An arginine stands out on the helical surface of the target, the anti-anti-sigma factor of Thiothrix eikelboomii. Its long, positively charged side chain shares the site with leucines, threonines and acidic residues. The binder is a 70-residue helical miniprotein.

Target sequence: MSITENSIRISRQADHTVITLQGVLDQELSSNLVPLVSKVAPPIIFDLRQVSYVTAAGSRVILGYYQSFGVKPILRYANQNIIELLDLTGTLNYVSLAEDEPITTAN

Starting binder sequence: SPVDLLSAKEARSIIRAAGKEPTFREAAAALDKGDAKGLRKVLKSVASLIRQVDRKRLLYYLLNPSELDQ

Backbone model:
């Protein structure tokens, strides 16, 4: 097993914010992520292209955003294992998947 | 109305009475590895118990296994 560095990158655009994550969205990355996103107004996009998996702690951060702001965070490029985990943990109902619902289109 | 949450002691008692302590340990391992297939297997094996005890109340401990030790 290799050691892979986790990272968080924030890109603030005129009308939304993209949070790009790398590595594993586990308890460690989640603890660093919470204070960062707590100050980020919707819309927010979590870019998961470089995330291999999400643990329960990561699922809670994503759900927690919705609970704090009342607006579904948008997930981009989540792999199937991540989507299934979010579904099984009940978090998927409180997110939007970017492939189906672009930011510029309100349903 | 207030959420009717189980205490850790109540949750442990329910899990033990149902004989599902090893199953909840499997859930913890699957969560630590992000193993959705493993978690799905566990959820199928406890589906009736979770439905019986209100999904949020017992499901909380399936998704937060360290809270069972409090």
């Amino acid at each position: 097993m290799s050691i892979t560095e986790n990272s968080i990158r924030i890109s603030r655009q005129a009308d939304h914010t993209v949070i790009t994550l790398q590595g594993v969205l586990d308890q460690e990355l989640s603890s660093n992520l919470v204070p960062l996103v707590s100050k980020v107004a919707p819309p927010i996009i979590f870019d998961l292209r470089q995330v291999s998996y999400v643990t329960a702690a990561g699922s809670r951060v994503i759900l927690g955003y919705y609970q704090s702001f009342g607006v579904k965070p948008i997930l981009r490029y989540a792999n199937q294992n991540i989507i299934e985990l979010l579904d099984l943990t009940g978090t998927l109902n409180y997110v939007s998947l970017a492939e189906d619902e672009p930011i510029t289109t309100a349903n | 109305s207030p959420v009717d949450l189980l205490s850790a002691k109540e949750a442990r008692s329910i899990i033990r009475a149902a004989g599902k302590e090893p199953t909840f340990r499997e859930a913890a391992a699957a969560l630590d590895k992000g193993d959705a297939k493993g978690l799905r297997k566990v959820l199928k094996s406890v589906a009736s118990l979770i439905r019986q005890v209100d999904r949020k109340r017992l499901l909380y401990y399936l998704l937060n296994p360290s809270e069972l030790d409090q």

That arginine is target R60. All structures and outcomes here are computed predictions, plausible but untested by experiment. Each mutant carries one or more swaps in the binder and is compared with the current lead, the best design so far. The first lead is the starting design, which has no reliable placement on the target.

## Mutant 1: D32->V

As a result of D32->V, predicted affinity toward the target is lost. The swap replaces an acid in binder helix 2 with a branched, nonpolar side chain. Valine generally suits helices poorly, but neither design docks convincingly, so no contact explains the decline.

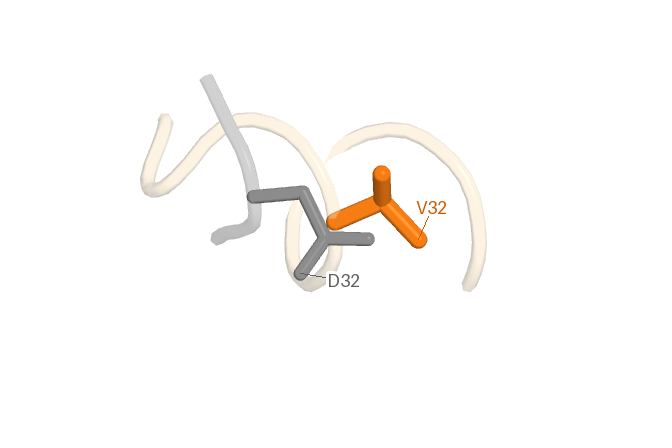
D32->V, with the old side chain in gray and the new in orange; target residues, blue in the close-ups, are too distant to appear here. Here and below, any dashes link polar atoms that lie close in one sampled model; the text follows the consensus of the predictions, so the two can differ.

## Mutant 2: G34->N/L43->F

Predicted binding strength for the G34->N/L43->F mutant seems lower than for the current lead. A binder loop gives up a flexible glycine, and helix 3 takes on an aromatic ring. The binder remains unsettled on the target, and either swap could be responsible.

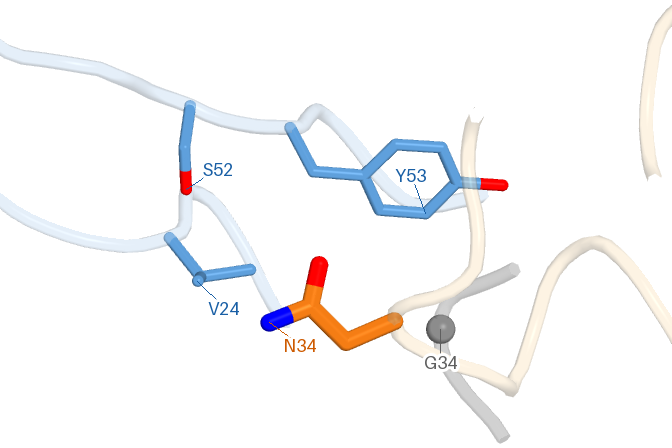
G34->N, with target V24, S52 and Y53.

## Mutant 3: A36->R/L63->Q

With A36->R/L63->Q present, the binder's hold on the target is expected to loosen. Helix 3 gains a long, charged side chain, while a leucine in helix 4 gives way to a polar amide. There are no dependable contacts to compare.

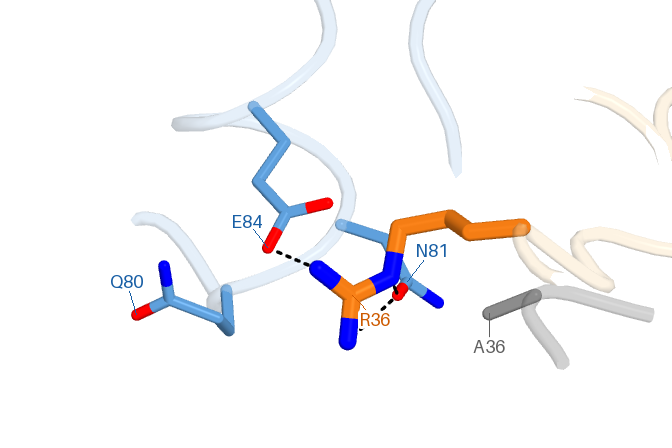
A36->R, with target Q80, N81 and E84.

## Mutant 4: R55->I/L63->N

The binder receives R55->I/L63->N, and the computed outcome for binding is a decline. Helix 4 loses a positive charge at one position and nonpolar surface at another. With the binding geometry still uncertain, the cause stays open.

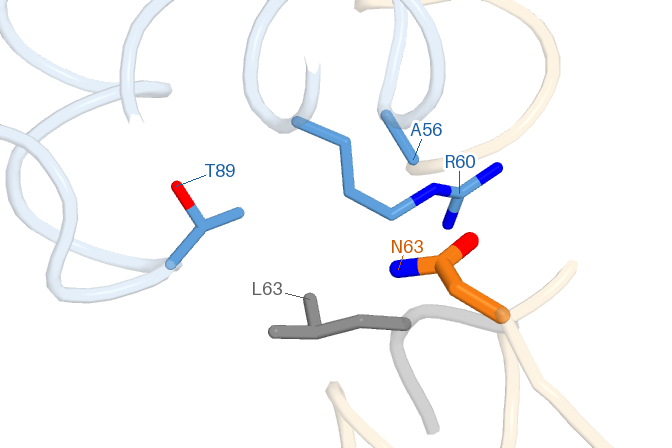
L63->N, with target A56, R60 and T89.

## Mutant 5: L39->E

In modelled binding, the L39->E mutant is impaired. A carboxylate replaces a leucine in binder helix 3. Charge is costly to bury, so this position may need a nonpolar residue, although no trustworthy complex is available to check that inference.

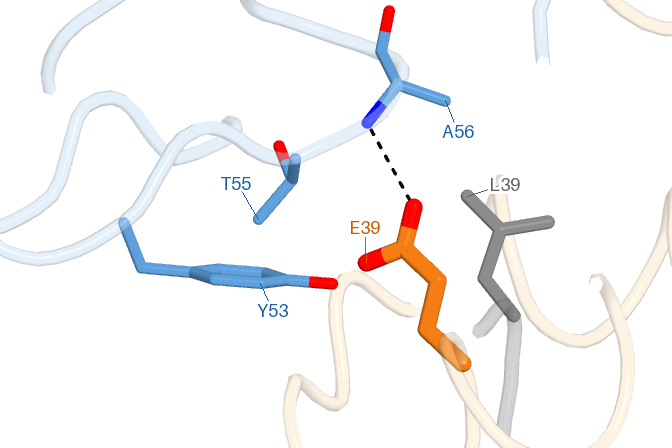
L39->E, with target Y53, T55 and A56.

## Mutant 6: D32->L/R40->M

As a result of D32->L/R40->M, computed affinity falls. Charged residues in binder helices 2 and 3 become nonpolar, yet the added hydrophobic surface produces no well-defined interface. The effects of the two swaps cannot be separated.

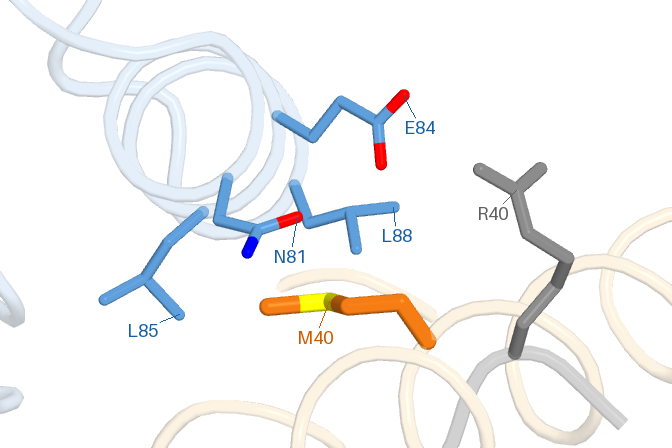
R40->M, with target N81, E84, L85 and L88.

## Mutant 7: L31->H/A36->V

Predicted binding strength for L31->H/A36->V seems about level with the current lead, which is retained. Binder helix 2 gains a polar ring and helix 3 a little bulk. A tie between two poorly placed designs says little about what either position tolerates.

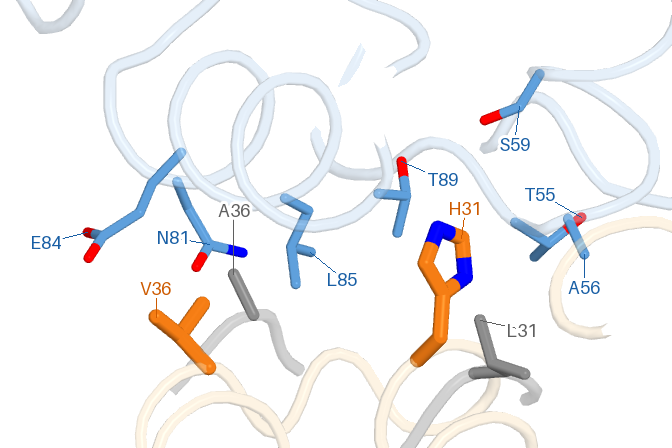
L31->H/A36->V, with target T55, A56, S59, N81, E84, L85 and T89.

## Mutant 8: A36->V/R40->E

With A36->V/R40->E in place, the binder's hold is predicted to weaken. The valine now accompanies a charge reversal one turn along helix 3. Altered electrostatics might matter, but the mutant has no settled orientation from which to judge.

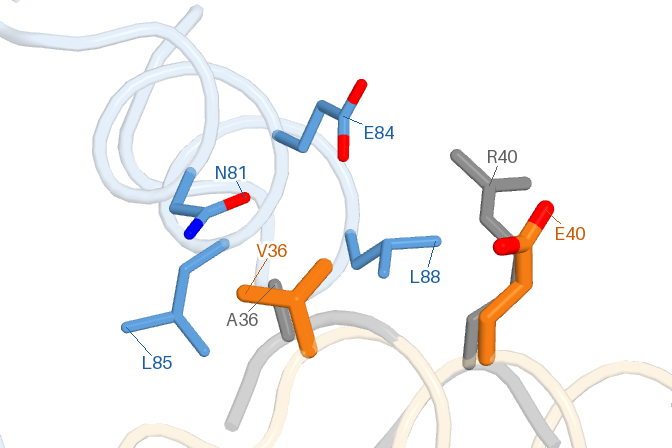
A36->V/R40->E, with target N81, E84, L85 and L88.

## Mutant 9: L43->Y

The swap L43->Y is made, and the predicted outcome for binding is a decline. Both mutants with a ring at binder position 43 fare worse, and here the ring is the only change. Leucine may fit the space better, though no reliable contacts confirm this.

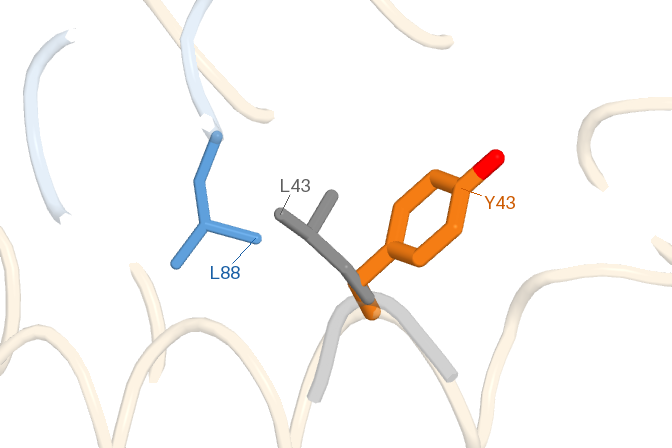
L43->Y, with target L88.

## Mutant 10: G34->N/L39->V/N64->H

In computed binding, the G34->N/L39->V/N64->H mutant is essentially unchanged. Two binder loop residues grow and a nonpolar side chain in helix 3 shrinks, without establishing a clear binding mode. The starting design remains the current lead.

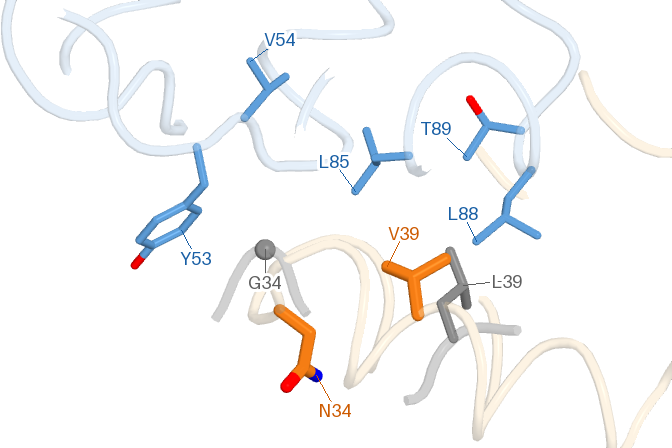
G34->N and L39->V, with target Y53, V54, L85, L88 and T89.

## Mutant 11: N64->K

As a result of N64->K, a great deal of predicted affinity is gained. The binder now takes a definite position, with its loop residue K64 resting against target R60. Both are positive, so attraction between their charges cannot be the reason. The longer, more flexible side chain may instead help the loop settle beside the target.

In this arrangement, binder L31 meets target A56 and T89, and binder A36 lies against target E84 and L85. The mutant becomes the current lead.

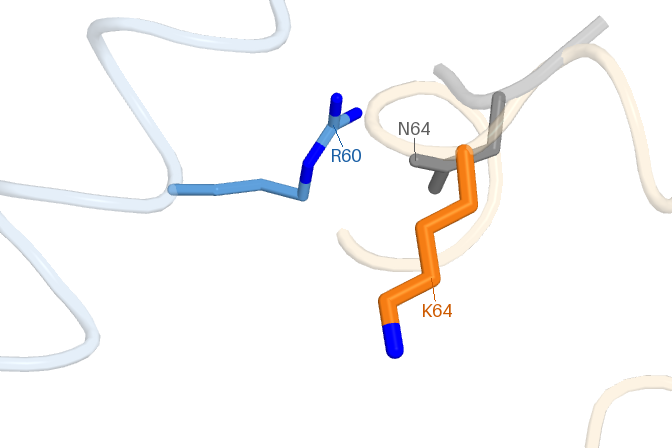
N64->K, with target R60.

## Mutant 12: A36->V/L59->F

Modelled binding strength for A36->V/L59->F seems far lower than for the current lead. Binder V36 keeps alanine's contacts with target E84 and L85 and adds N81, while binder F59 meets target T89 as leucine does.

Elsewhere, target A56 gains a backbone hydrogen bond with binder L31 and a contact with binder L63. However, the backbone of binder G34 loses its hydrogen bond to target N81, and binder R40 leaves target L88. These losses may outweigh the gains, but they do not clearly explain so large a drop or single out either swap.

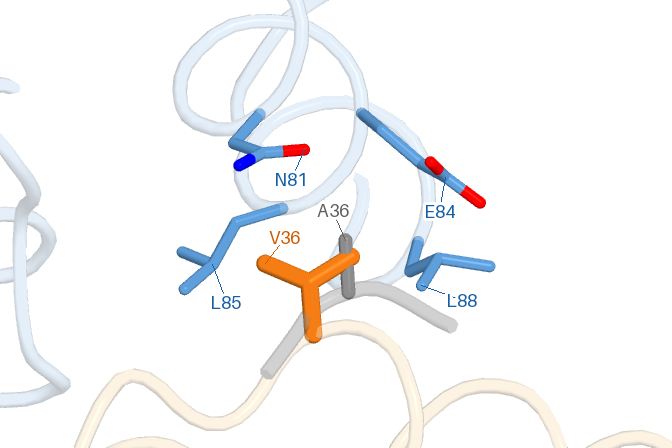
A36->V, with target N81, E84, L85 and L88.

## Mutant 13: A36->M/K56->H

With A36->M/K56->H present, the binder's hold is expected to loosen sharply. In the current lead, binder A36 sits against target E84 and L85, whereas binder K56 only grazes target T89, G90 and N93. The mutant no longer docks reliably. Methionine may be too long for the space at position 36, but the histidine could also contribute.

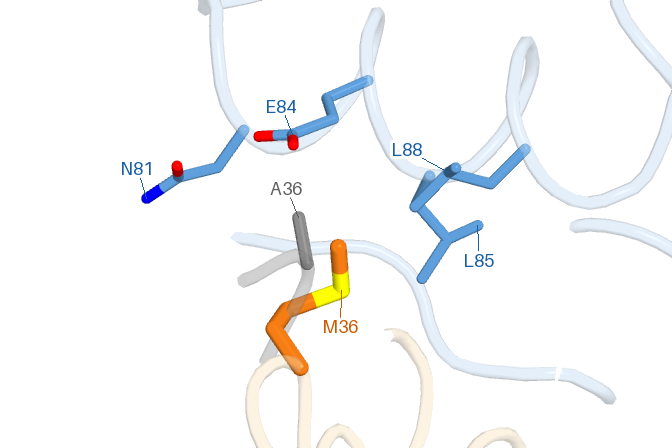
A36->M, with target N81, E84, L85 and L88.

## Mutant 14: L31->S/Y60->Q/L63->Y

The binder receives L31->S/Y60->Q/L63->Y, and the predicted outcome for binding is a steep decline. Before the swaps, binder L31 contacts target A56 and T89, and binder Y60 contacts target L63. The binder's own L63 fits against target S59, R60 and T89, with a backbone hydrogen bond to R60.

Afterward, no convincing complex remains. Serine and glutamine offer less nonpolar surface, and tyrosine may crowd a site that accommodates leucine, so any of the three could do the damage.

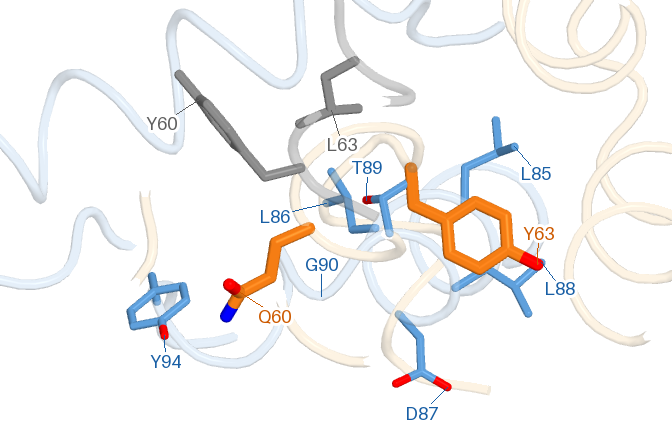
L63->Y and Y60->Q, overlaid on the earlier complex, with target L85 through G90 and Y94.

## Mutant 15: L59->F/K64->Q

In predicted binding, the L59->F/K64->Q mutant is improved. Binder position 64 trades its contact with target R60 for a hydrogen bond to target Q27. Binder F59 only brushes target L88 and T89, where leucine rests against T89, and binder V3 gains a contact with target L63.

Glutamine keeps much of lysine's reach without placing a positive charge near an arginine, which may help, although neither swap is tested alone. Both are carried forward in the current lead.

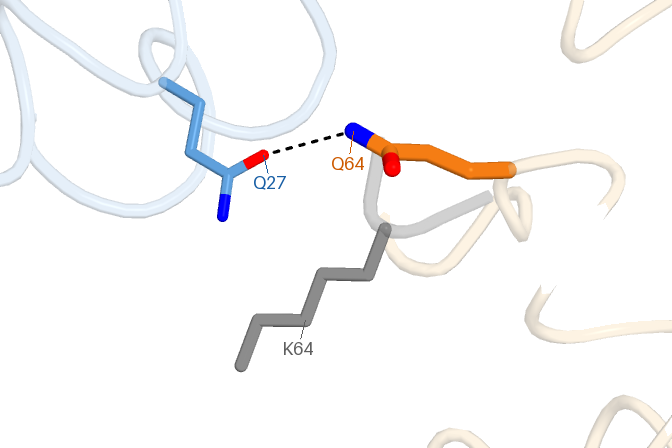
K64->Q, with target Q27.

## Mutant 16: K33->W

As a result of K33->W, much of the computed affinity is lost. Binder K33, in helix 2, makes only glancing contact with target Y53, yet with tryptophan the binder's placement becomes uncertain. So slight a contact hardly explains the result. The bulky ring may not fit at the edge of the interface, or lysine's charge may matter to the binder itself.

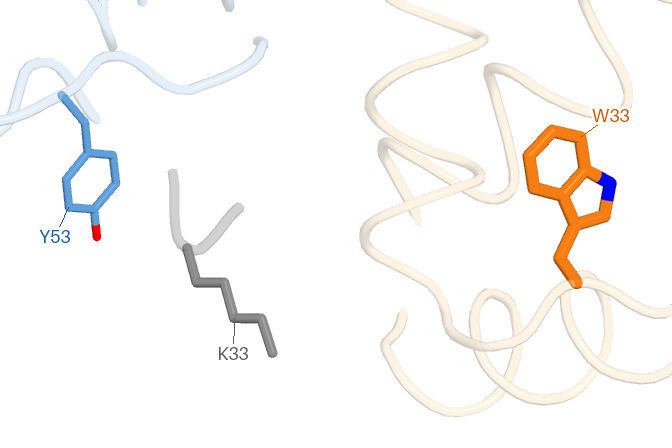
K33->W, overlaid on the earlier complex, with target Y53.

## Mutant 17: A36->V/D54->M/F59->Y

Predicted binding strength for A36->V/D54->M/F59->Y seems far higher than for the current lead. Where phenylalanine skims target L88 and T89, binder Y59 lies against target L63 and Y94 and hydrogen-bonds to Q67. A ring tipped with a hydroxyl suits this mixture of nonpolar and polar partners. Binder V36 adds target N81 to its contacts with E84 and L85, while binder position 54 has no consistent partner before or after.

The whole binder also shifts. Its L31 gains a backbone hydrogen bond with target A56 and a contact with target L85, and its R55 hydrogen-bonds to the backbone of target D87. Binder P2 and V3 leave target Y66, and V3 also leaves target L63.

Tyrosine offers a tempting explanation, since valine at 36 paired with phenylalanine at 59 fares badly in mutant 12. Positions 54 and 64 also differ there, however, so the credit belongs to the combination. All three swaps enter the current lead.

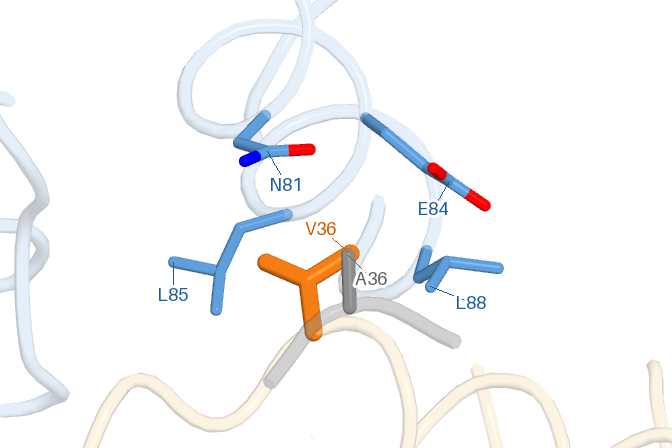
A36->V, with target N81, E84, L85 and L88.

## Mutant 18: R40->I

With R40->I in place, the binder's hold is predicted to loosen greatly. Binder R40 forms a salt bridge from helix 3 to target E84. Isoleucine has neither the charge nor the reach to do so, and the mutant loses its defined position on the target. This suggests that the ion pair helps anchor the helix. The arginine is kept.

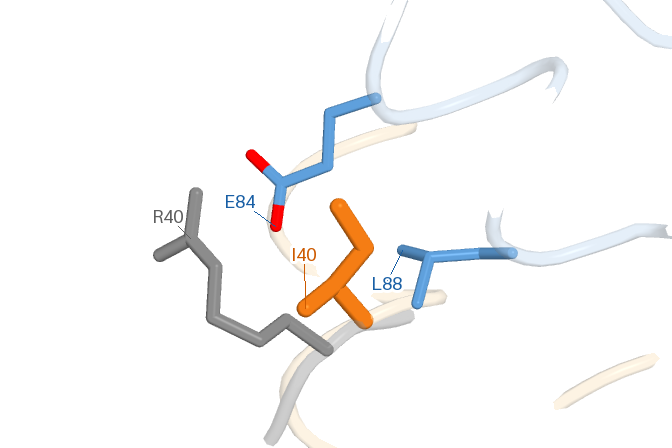
R40->I, overlaid on the earlier complex, with target E84 and L88.

## The final design and the target's preferences

The best design is mutant 17, which differs from the start by A36->V/D54->M/L59->Y/N64->Q. It is predicted to bind far better, through a confidently modelled interface.

Final binder sequence: SPVDLLSAKEARSIIRAAGKEPTFREAAAALDKGDVKGLRKVLKSVASLIRQVMRKRLYYYLLQPSELDQ

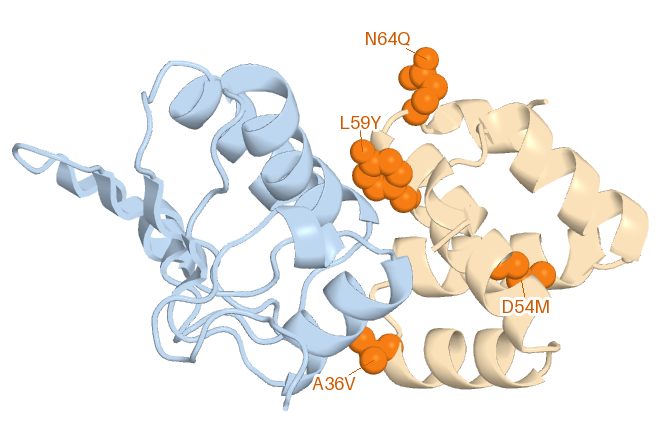
The whole final complex, with the target in pale blue, the binder in pale orange and side chains that differ from the start as orange spheres.

The predictions favor a leucine-rich center. Binder L31 covers target A56, L85 and T89, binder L39 and L43 meet target L88, and binder L58 and L62 meet target T89. Beside this center, binder L63 lies against target L63 and Q67. Backbone hydrogen bonds appear to align these surfaces: binder L31 pairs with target A56, and the backbones of binder Y61 and L62 engage target R60, against which binder P65 also rests.

Around the center, the predictions favor arginines at binder positions 40 and 55, forming salt bridges with target E84 and D87 respectively. They also favor, in combination, a compact valine at 36 and a tyrosine at 59 that reaches target L63, Q67 and Y94. A long polar residue at binder position 64 accompanies the gains, although neither Q64 nor M54 is among the main contacts of the final interface.

The single swaps argue against an acid at binder position 39, a tyrosine at 43, and hydrophobic replacements for D32, K33 or R40. The combined swaps add more tentative warnings against long side chains at 36 and against replacing binder L63. Overall, the predictions favor closely fitted nonpolar side chains bordered by matched charges and hydrogen bonds over added hydrophobic bulk alone.